Reshaping a nanobody against an Mrr-like N-terminal domain

The target was a restriction system protein from Rhodobacterales containing an Mrr-like N-terminal domain, and this sequence may be just one domain of it: MIYREDQIRIEALIELSNSKSGTLTTTQLIELLEDRLAPNGKDAKIVDGRSDTYFSQKVRNLVSHRDQGLGLANQGLAIYNSEDESWTITEKGRNSIST

The starting binder was a nanobody (VHH): EVQLQESGGGLVQAGGSLRLSCAASGSISSNSYMGWYRQAPGKQREVVAVIFPSGIALYVDSVKGRFTISRDNAKNTVYLQMNSLKPEDTAVYYCNVRYRGRSRSDEWGKGTLVTVSS

Predicted complex (target, then binder):
Amino acid sequence: MIYREDQIRIEALIELSNSKSGTLTTTQLIELLEDRLAPNGKDAKIVDGRSDTYFSQKVRNLVSHRDQGLGLANQGLAIYNSEDESWTITEKGRNSIST
Amino acid sequence: EVQLQESGGGLVQAGGSLRLSCAASGSISSNSYMGWYRQAPGKQREVVAVIFPSGIALYVDSVKGRFTISRDNAKNTVYLQMNSLKPEDTAVYYCNVRYRGRSRSDEWGKGTLVTVSS
Repeated sequence: MIYREDQIRIEALIELSNSKSGTLTTTQLIELLEDRLAPNGKDAKIVDGRSDTYFSQKVRNLVSHRDQGLGLANQGLAIYNSEDESWTITEKGRNSIST
Repeated sequence: EVQLQESGGGLVQAGGSLRLSCAASGSISSNSYMGWYRQAPGKQREVVAVIFPSGIALYVDSVKGRFTISRDNAKNTVYLQMNSLKPEDTAVYYCNVRYRGRSRSDEWGKGTLVTVSS
């Protein structure tokens, strides 16, 4: 399975919403998404000169693109904490409909 | 274990509209994600739209602004309003339910075919 970033973004927010704490490290998120989506083909290949796959790189790109376009932080759906390399879902991302 | 049944698929000309419905055979927890996925011939199944327990709807970029997902918890039903249809939207559309806090909780419908002719 080969995935676009927009598909990965939706699945990532679901995993964050599904977590009890609302917080997942990037590594935890990658593991959950790999289990859920079962990437194969090019997405399963190791990136030249790195230790991670093309798929895991796309998950990390959610961080790089978080503040632009439909990025999770730009939409106010999740906050990235660079100190512990984690995403936390916001109230908007979890419980945005009040009343 | 609920059974999901999609309806509303069919043949439509480009620029047209369709409304898909997915009814569950039993009660679905309000603490669930409901969604629409699609699979075109020779391609992998992909997410189209998901509506969260909170009511937030997310869409893939190619359908944002054209498709609207909604849910009616009292009727155990999720809908997909598809406007401005394009030939690239041709696929079998599947209803999906996931339950918050449960691993591998997915329930899938049997699919409904949408064909968009140019």

Residues are numbered sequentially along each chain, without an antibody numbering scheme. The site centred on a target helix carrying the hydrophobic I10, L13 and I14, which were covered by binder V47, V50, F52 and L58. Salt bridges surrounded this patch: binder E46, D61, R98 and D106 paired with target R4, R9, E11 and R36, respectively. All structures, and all verdicts on whether binding improved, declined or held steady, were computed rather than measured. Each round modified the best design so far, the incumbent, and was compared with it.

Round 1 combined L58Y and S105D, and the variant was expected to be a much weaker binder. No reliable pose emerged. Binder L58 had rested against target I10 and L13, while binder S105 had made no lasting contact. A tyrosine may have been too bulky for that hydrophobic patch, although the two substitutions were not tested separately.

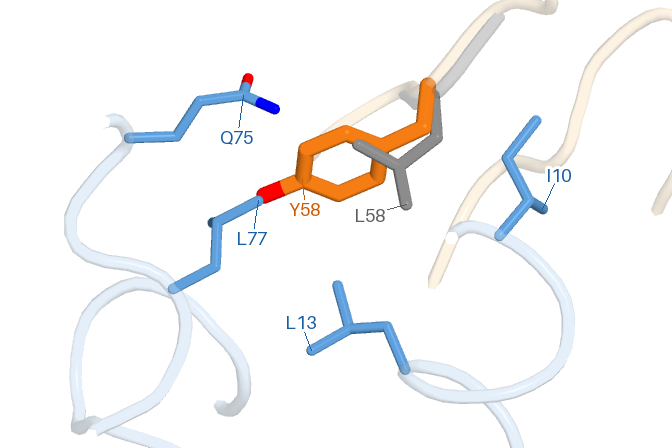
L58Y is laid onto the earlier pose near target I10, L13, Q75 and L77, with the old side chain gray, the new one orange and target residues blue. Dashes in these pictures mark polar contacts in a single prediction; a bond that most other predictions lack is treated as absent in the text.

Round 2 introduced Y33V, F52L and G101P, giving what was expected to be a stronger binder. Binder V33 kept only target I14, giving up the tyrosine's hydrogen bonds to target S17 and N18, and binder L52 kept only target L13. The proline lost a backbone hydrogen bond to target N18. Elsewhere, binder R104 lost its salt bridge to target D35, but binder R102 gained one to target E15, along with contacts to target L32. A rearranged CDR3 may have outweighed the losses. All three substitutions were carried forward.

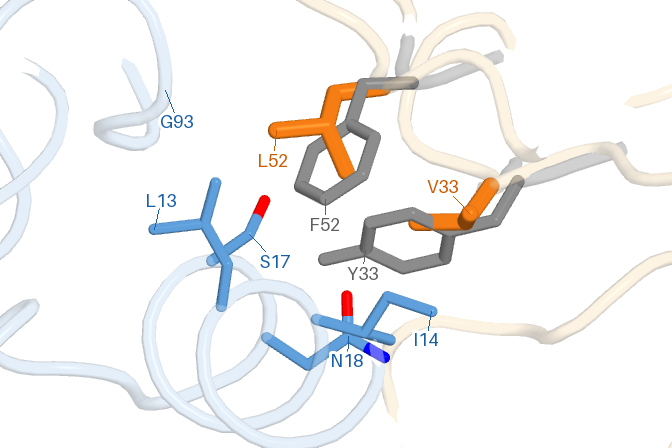
F52L and Y33V are shown with target L13, I14, S17 and N18.

Round 3 tried P53F and D106H. A much weaker binder was expected, and it could not be placed on the target with confidence. Binder P53 had only grazed target S17, whereas binder D106 had paired with target R36. Histidine lacks the negative charge for that salt bridge, which plausibly contributed.

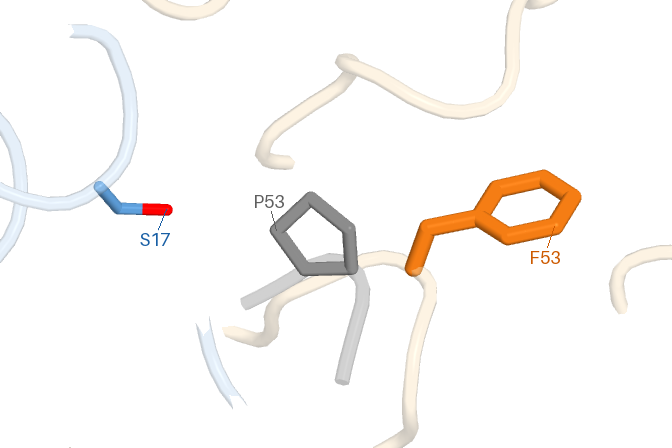
P53F is superimposed on the earlier pose beside target S17.

With R100V and R102S, round 4 produced a design expected to bind more weakly. Binder position 100 lay against target N18 both before and after. Binder R102, however, had bridged to target E15 and D35 and hydrogen-bonded to the backbone of target L32, while the serine merely brushed target N18. Losing a long, positive side chain beside two acids was the likelier cause.

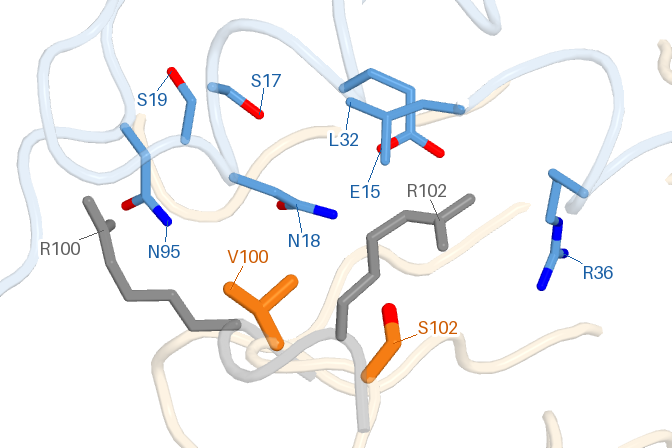
R100V and R102S appear with target E15, N18, L32 and R36.

Round 5 made V50I, L58F and R102S, and the prediction was a far weaker binder with no dependable pose. Binder V50 had touched target I10 and I14, and binder L58 had touched target I10 and L13. Enlarging both may have crowded the helix, just as the serine removed the arginine's salt bridges.

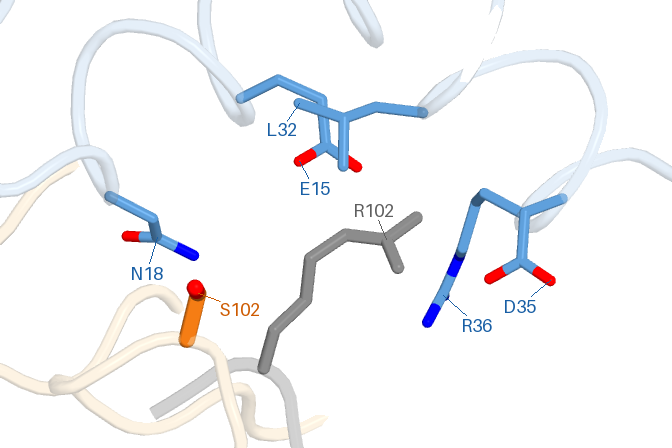
R102S is overlaid on the earlier pose near target E15, L32 and D35.

In round 6, V33F, R100P and R102S were expected to make a much weaker binder. The phenylalanine reached target S17 as well as I14, and the proline stayed against target N18. The serine held none of the arginine's contacts, however, and binder L52 left target L13. A new hydrogen bond from binder Y37 to target R36 apparently did not compensate.

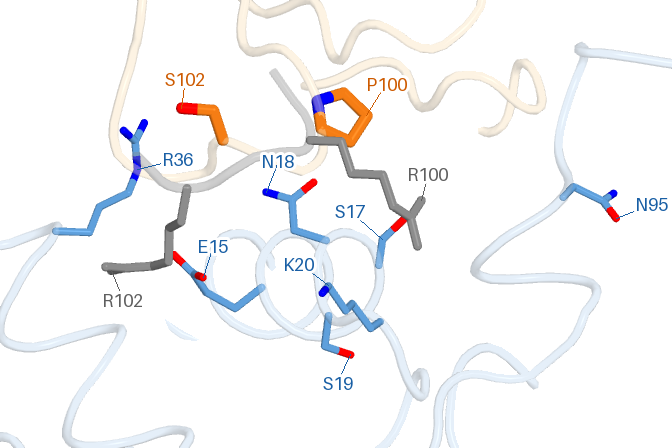
R102S and R100P are drawn with target E15, S17, N18 and R36.

Round 7 brought together L52M, I56G and R102N. This variant was expected to bind far more weakly, and its pose shifted. Binder L52 had contacted target L13, and binder I56 had contacted target L77 and K92; their replacements made only glancing contacts. The asparagine found no steady partner. Nonpolar packing and charge pairing were lost together, and either loss could have mattered.

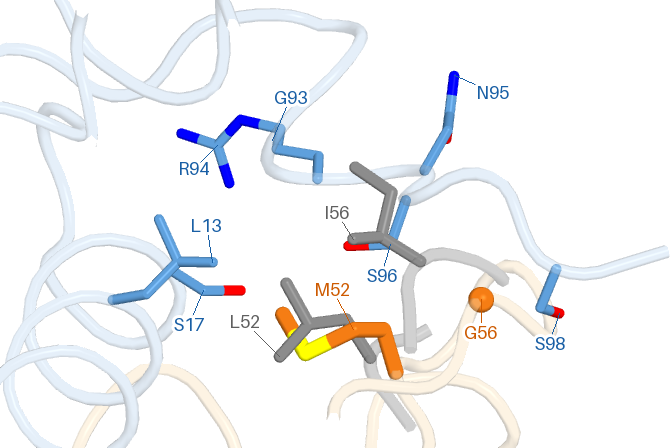
L52M and I56G are shown among target L13, S17, G93, R94 and N95.

Round 8 paired I56Y with N96D, and a much weaker binder was predicted. The tyrosine kept target L77 and K92 and added a hydrogen bond to target Q75, while binder position 96 lost a faint contact with target R36. Farther away, binder R98 and R102 lost their salt bridges to target E11 and E15. The local gain seems to have counted for less than the disturbance in CDR3.

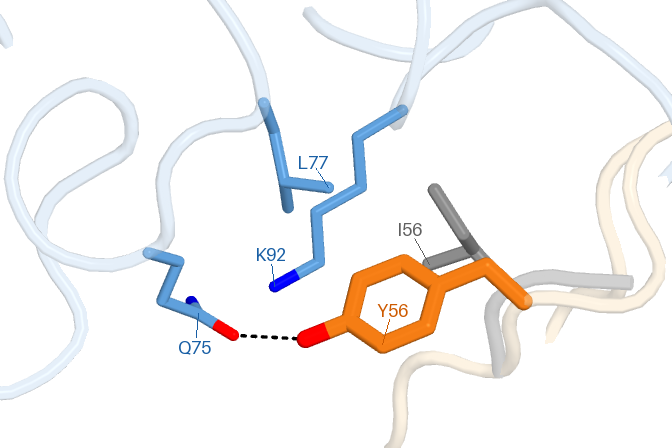
I56Y appears beside target Q75, L77 and K92.

Round 9 tested I56K and R102S, which gave a design expected to be a far weaker binder. Its placement was too uncertain to reveal new contacts. The substitutions put a positive charge where isoleucine had met target L77 and K92, and removed one near target E15 and D35, so both may have been electrostatically unfavorable.

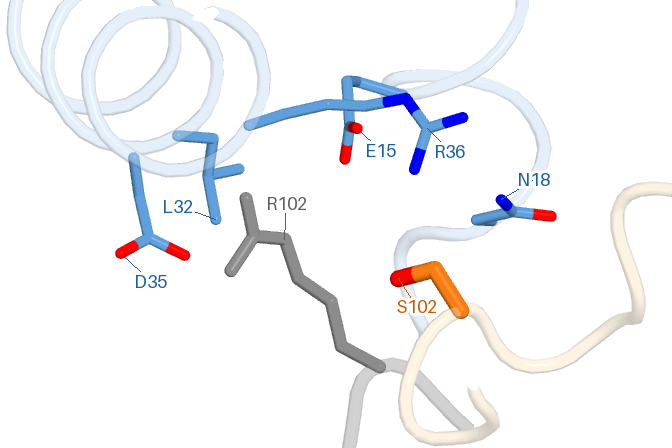
R102S is shown with target E15, L32, D35 and R36.

Round 10 made P53Y and R100I, and the result was expected to be a stronger binder. Where the arginine had touched only target N18, the isoleucine covered target I14, S17 and N18. Binder position 53 exchanged a faint contact with target S17 for a backbone hydrogen bond to target N95, which also bonded to the backbones of binder N31 and S32. Binder V33 moved from target I14 to N95, and binder L52 left target L13. The new hydrogen bonds and the isoleucine's packing may both have helped. This design became the incumbent.

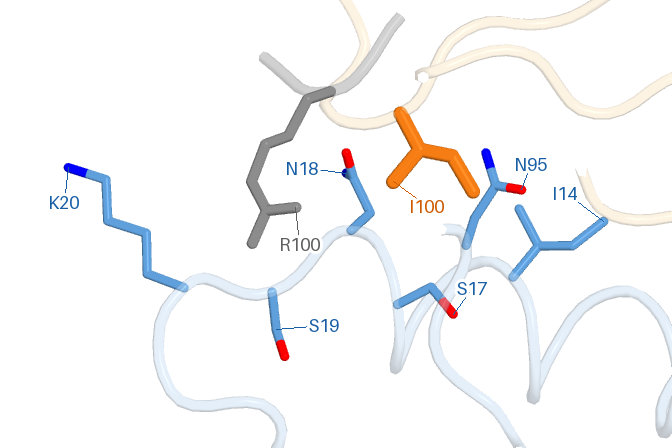
R100I is drawn against target I14, S17 and N18.

After A57K and I100T in round 11, the expectation was a much weaker binder. The lysine reached target I97, where alanine had grazed target Q75, and the smaller, more polar threonine retained only target N18. The pose shifted and binder residues 31 to 33 all let go of target N95, suggesting that this anchor mattered.

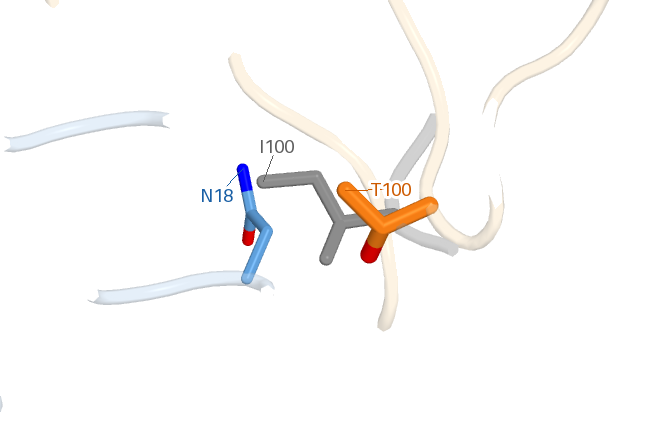
I100T is shown by target N18, with the old binder laid onto the new pose.

Round 12 combined V33Q, Y53I and I56W. The variant was expected to bind much more weakly, and no trustworthy pose was found. Binder V33 and Y53 had both engaged target N95, and binder I56 had leaned on target K92. All three substitutions thus faced the same stretch of the target, and none could be singled out.

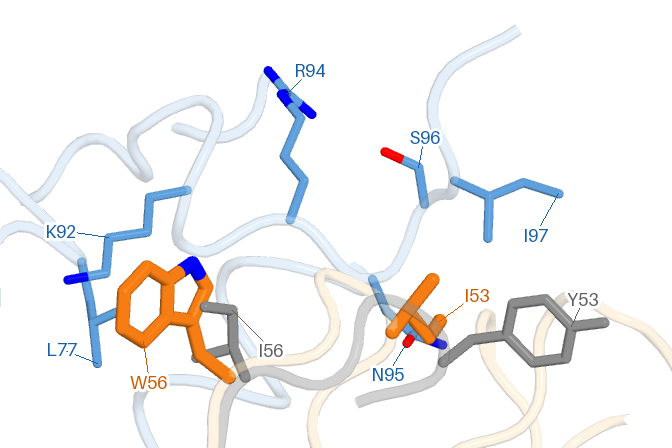
I56W and Y53I are placed on the earlier pose near target L77, K92 and N95.

Round 13 introduced S54N, I56D and R102N, for a predicted binder far weaker than the incumbent. Binder N54 gained a hydrogen bond to the backbone of target N95, and binder N102 preserved a backbone bond to target N18. The aspartate, however, lost the packing against target K92, the pose shifted, and CDR1 parted from target N95. Those losses probably outweighed the gains, which included hydrogen bonds from binder Y37 to target E11 and R36.

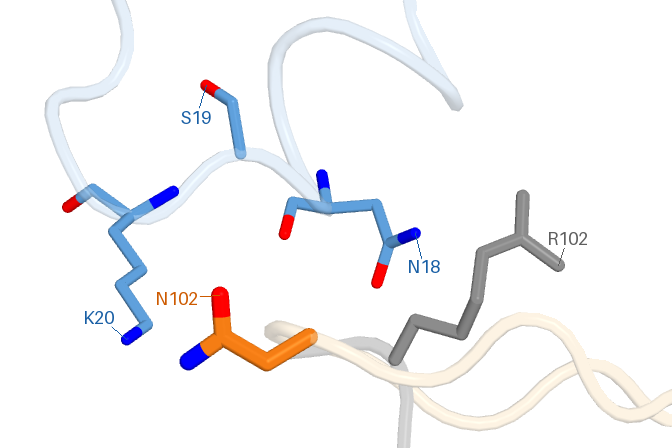
R102N appears near target N18, S19 and K20, with the old binder laid onto the new pose.

Round 14 tried S32T, I56T and S103P, and a stronger binder was expected. Binder T56 replaced packing against target K92 with a hydrogen bond to its backbone, a role suited to a small hydroxyl side chain. Binder T32 kept the backbone bond to target N95, and binder position 103 remained without steady contact. Binder N31 lost its bond to target N95, and binder I100 left target I14. The new hydrogen bond was a plausible source of the gain, though proline might also have stiffened CDR3. All three substitutions were kept.

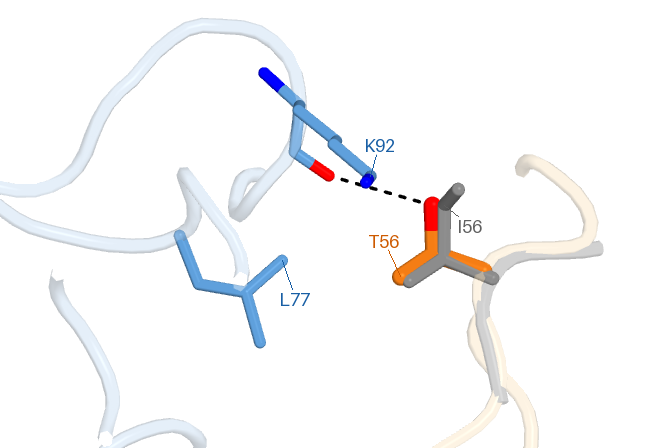
I56T is shown next to target L77 and K92.

In round 15, M34R, Y53P and R98K yielded a design expected to be a much weaker binder. Binder position 34 made no steady contact either way. The proline lost the backbone bond to target N95. The lysine kept target I14 but lost the salt bridge to target E11, and binder D106 no longer paired with target R36. Conserving charge was apparently not enough to conserve this network.

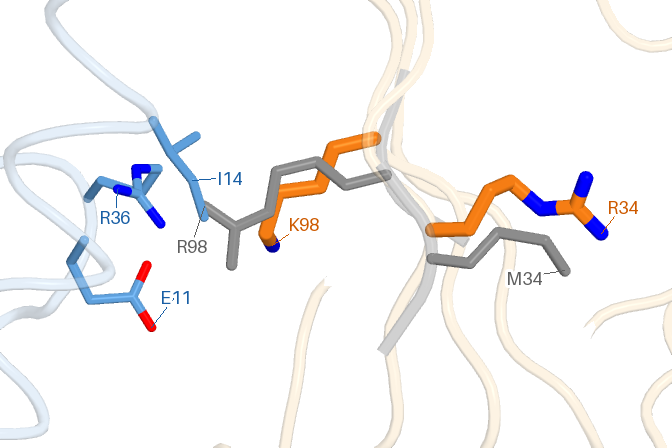
R98K and M34R are drawn with target E11, I14 and R36.

Round 16 tested V33L, R102N and D106Q. Far weaker binding was predicted, without a credible pose. Binder V33 had only skimmed the target, but binder R102 and D106 had formed salt bridges with target E15 and R36. Replacing both charges with neutral amides was the most evident liability.

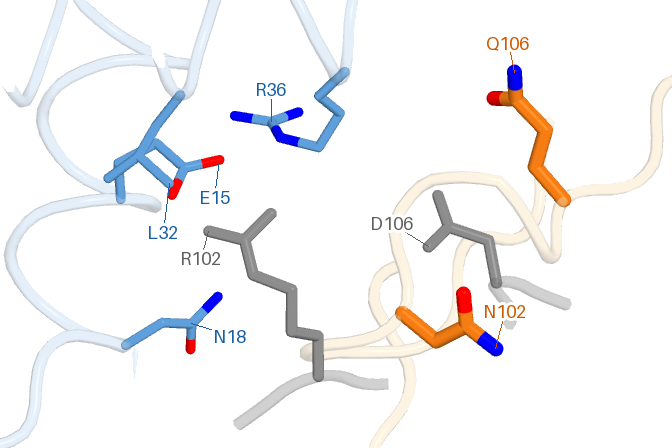
R102N and D106Q are superimposed on the earlier pose near target E15, N18 and R36.

Round 17 made Y53P, L58Y and R98K, and the variant was expected to be a much weaker binder. It could not be positioned reliably. Binder Y53 had held target N95, binder L58 had sat among target I10, L13 and L77, and binder R98 had paired with target E11. Three separate anchors may have been disturbed at once.

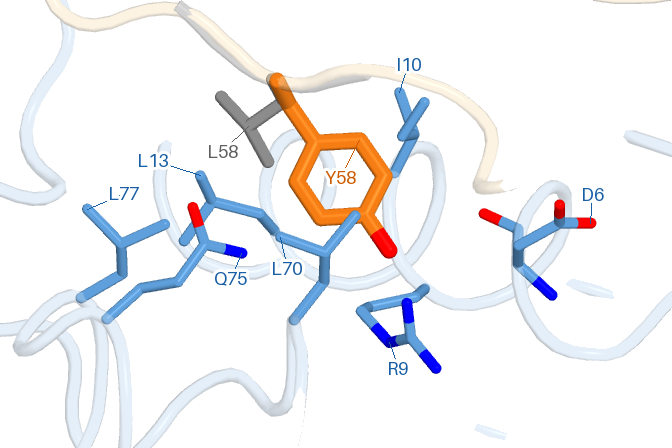
L58Y is overlaid on the earlier pose among target R9, I10, L13 and L77.

Round 18 combined Y53P, L58Y and Y99P, and the expected result was a far weaker binder, again with no settled pose. Binder Y99 had made no steady contact, though proline could have distorted its loop. Leaving binder R98 intact did not rescue the design, which was consistent with harm from the other two substitutions near target N95 and the hydrophobic patch.

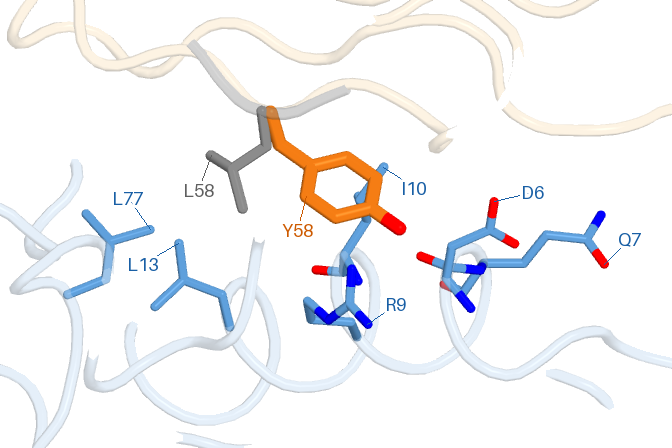
L58Y is placed on the earlier pose beside target Q7, I10, L13 and L77.

The best design overall came from round 14 and was expected to be a much stronger binder than the start, with a confidently predicted interface. It carried S32T, Y33V, F52L, P53Y, I56T, R100I, G101P and S103P: EVQLQESGGGLVQAGGSLRLSCAASGSISSNTVMGWYRQAPGKQREVVAVILYSGTALYVDSVKGRFTISRDNAKNTVYLQMNSLKPEDTAVYYCNVRYIPRPRSDEWGKGTLVTVSS

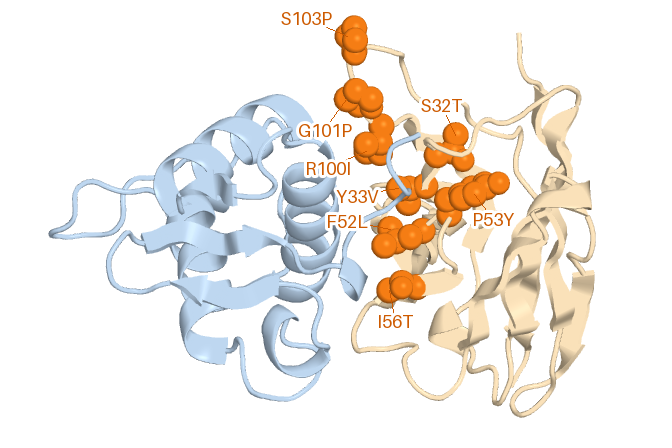
The whole final complex is shown with the target pale blue, the binder pale orange and the side chains that differ from the start as orange spheres.

Taken together, the predictions favored modest aliphatic side chains over the target's hydrophobic patch, with binder V47, V50 and L58 around target I10. Beside the patch they favored complementary charges: binder R98 and R102 facing target E11 and E15, and binder D106 facing target R36. Binder E46 and D61, never varied, supplied salt bridges to target R4 and R9. The target loop around N95 was held largely by the binder backbone at positions 30, 32, 53 and 54. The preferred design also had leucine at binder position 52 against target G93 and N95, threonine at 56 bonding to the backbone of target K92, and isoleucine at 100 against target N18.

The predictions disfavored binders with an aromatic residue at 58, a neutral residue at 102 or 106, lysine at 98, or glycine, a charge or a large ring at 56, as well as those that gave up Y53 once it was present. Because every round changed several residues, these preferences were inferred from combinations, and none was established by a single substitution.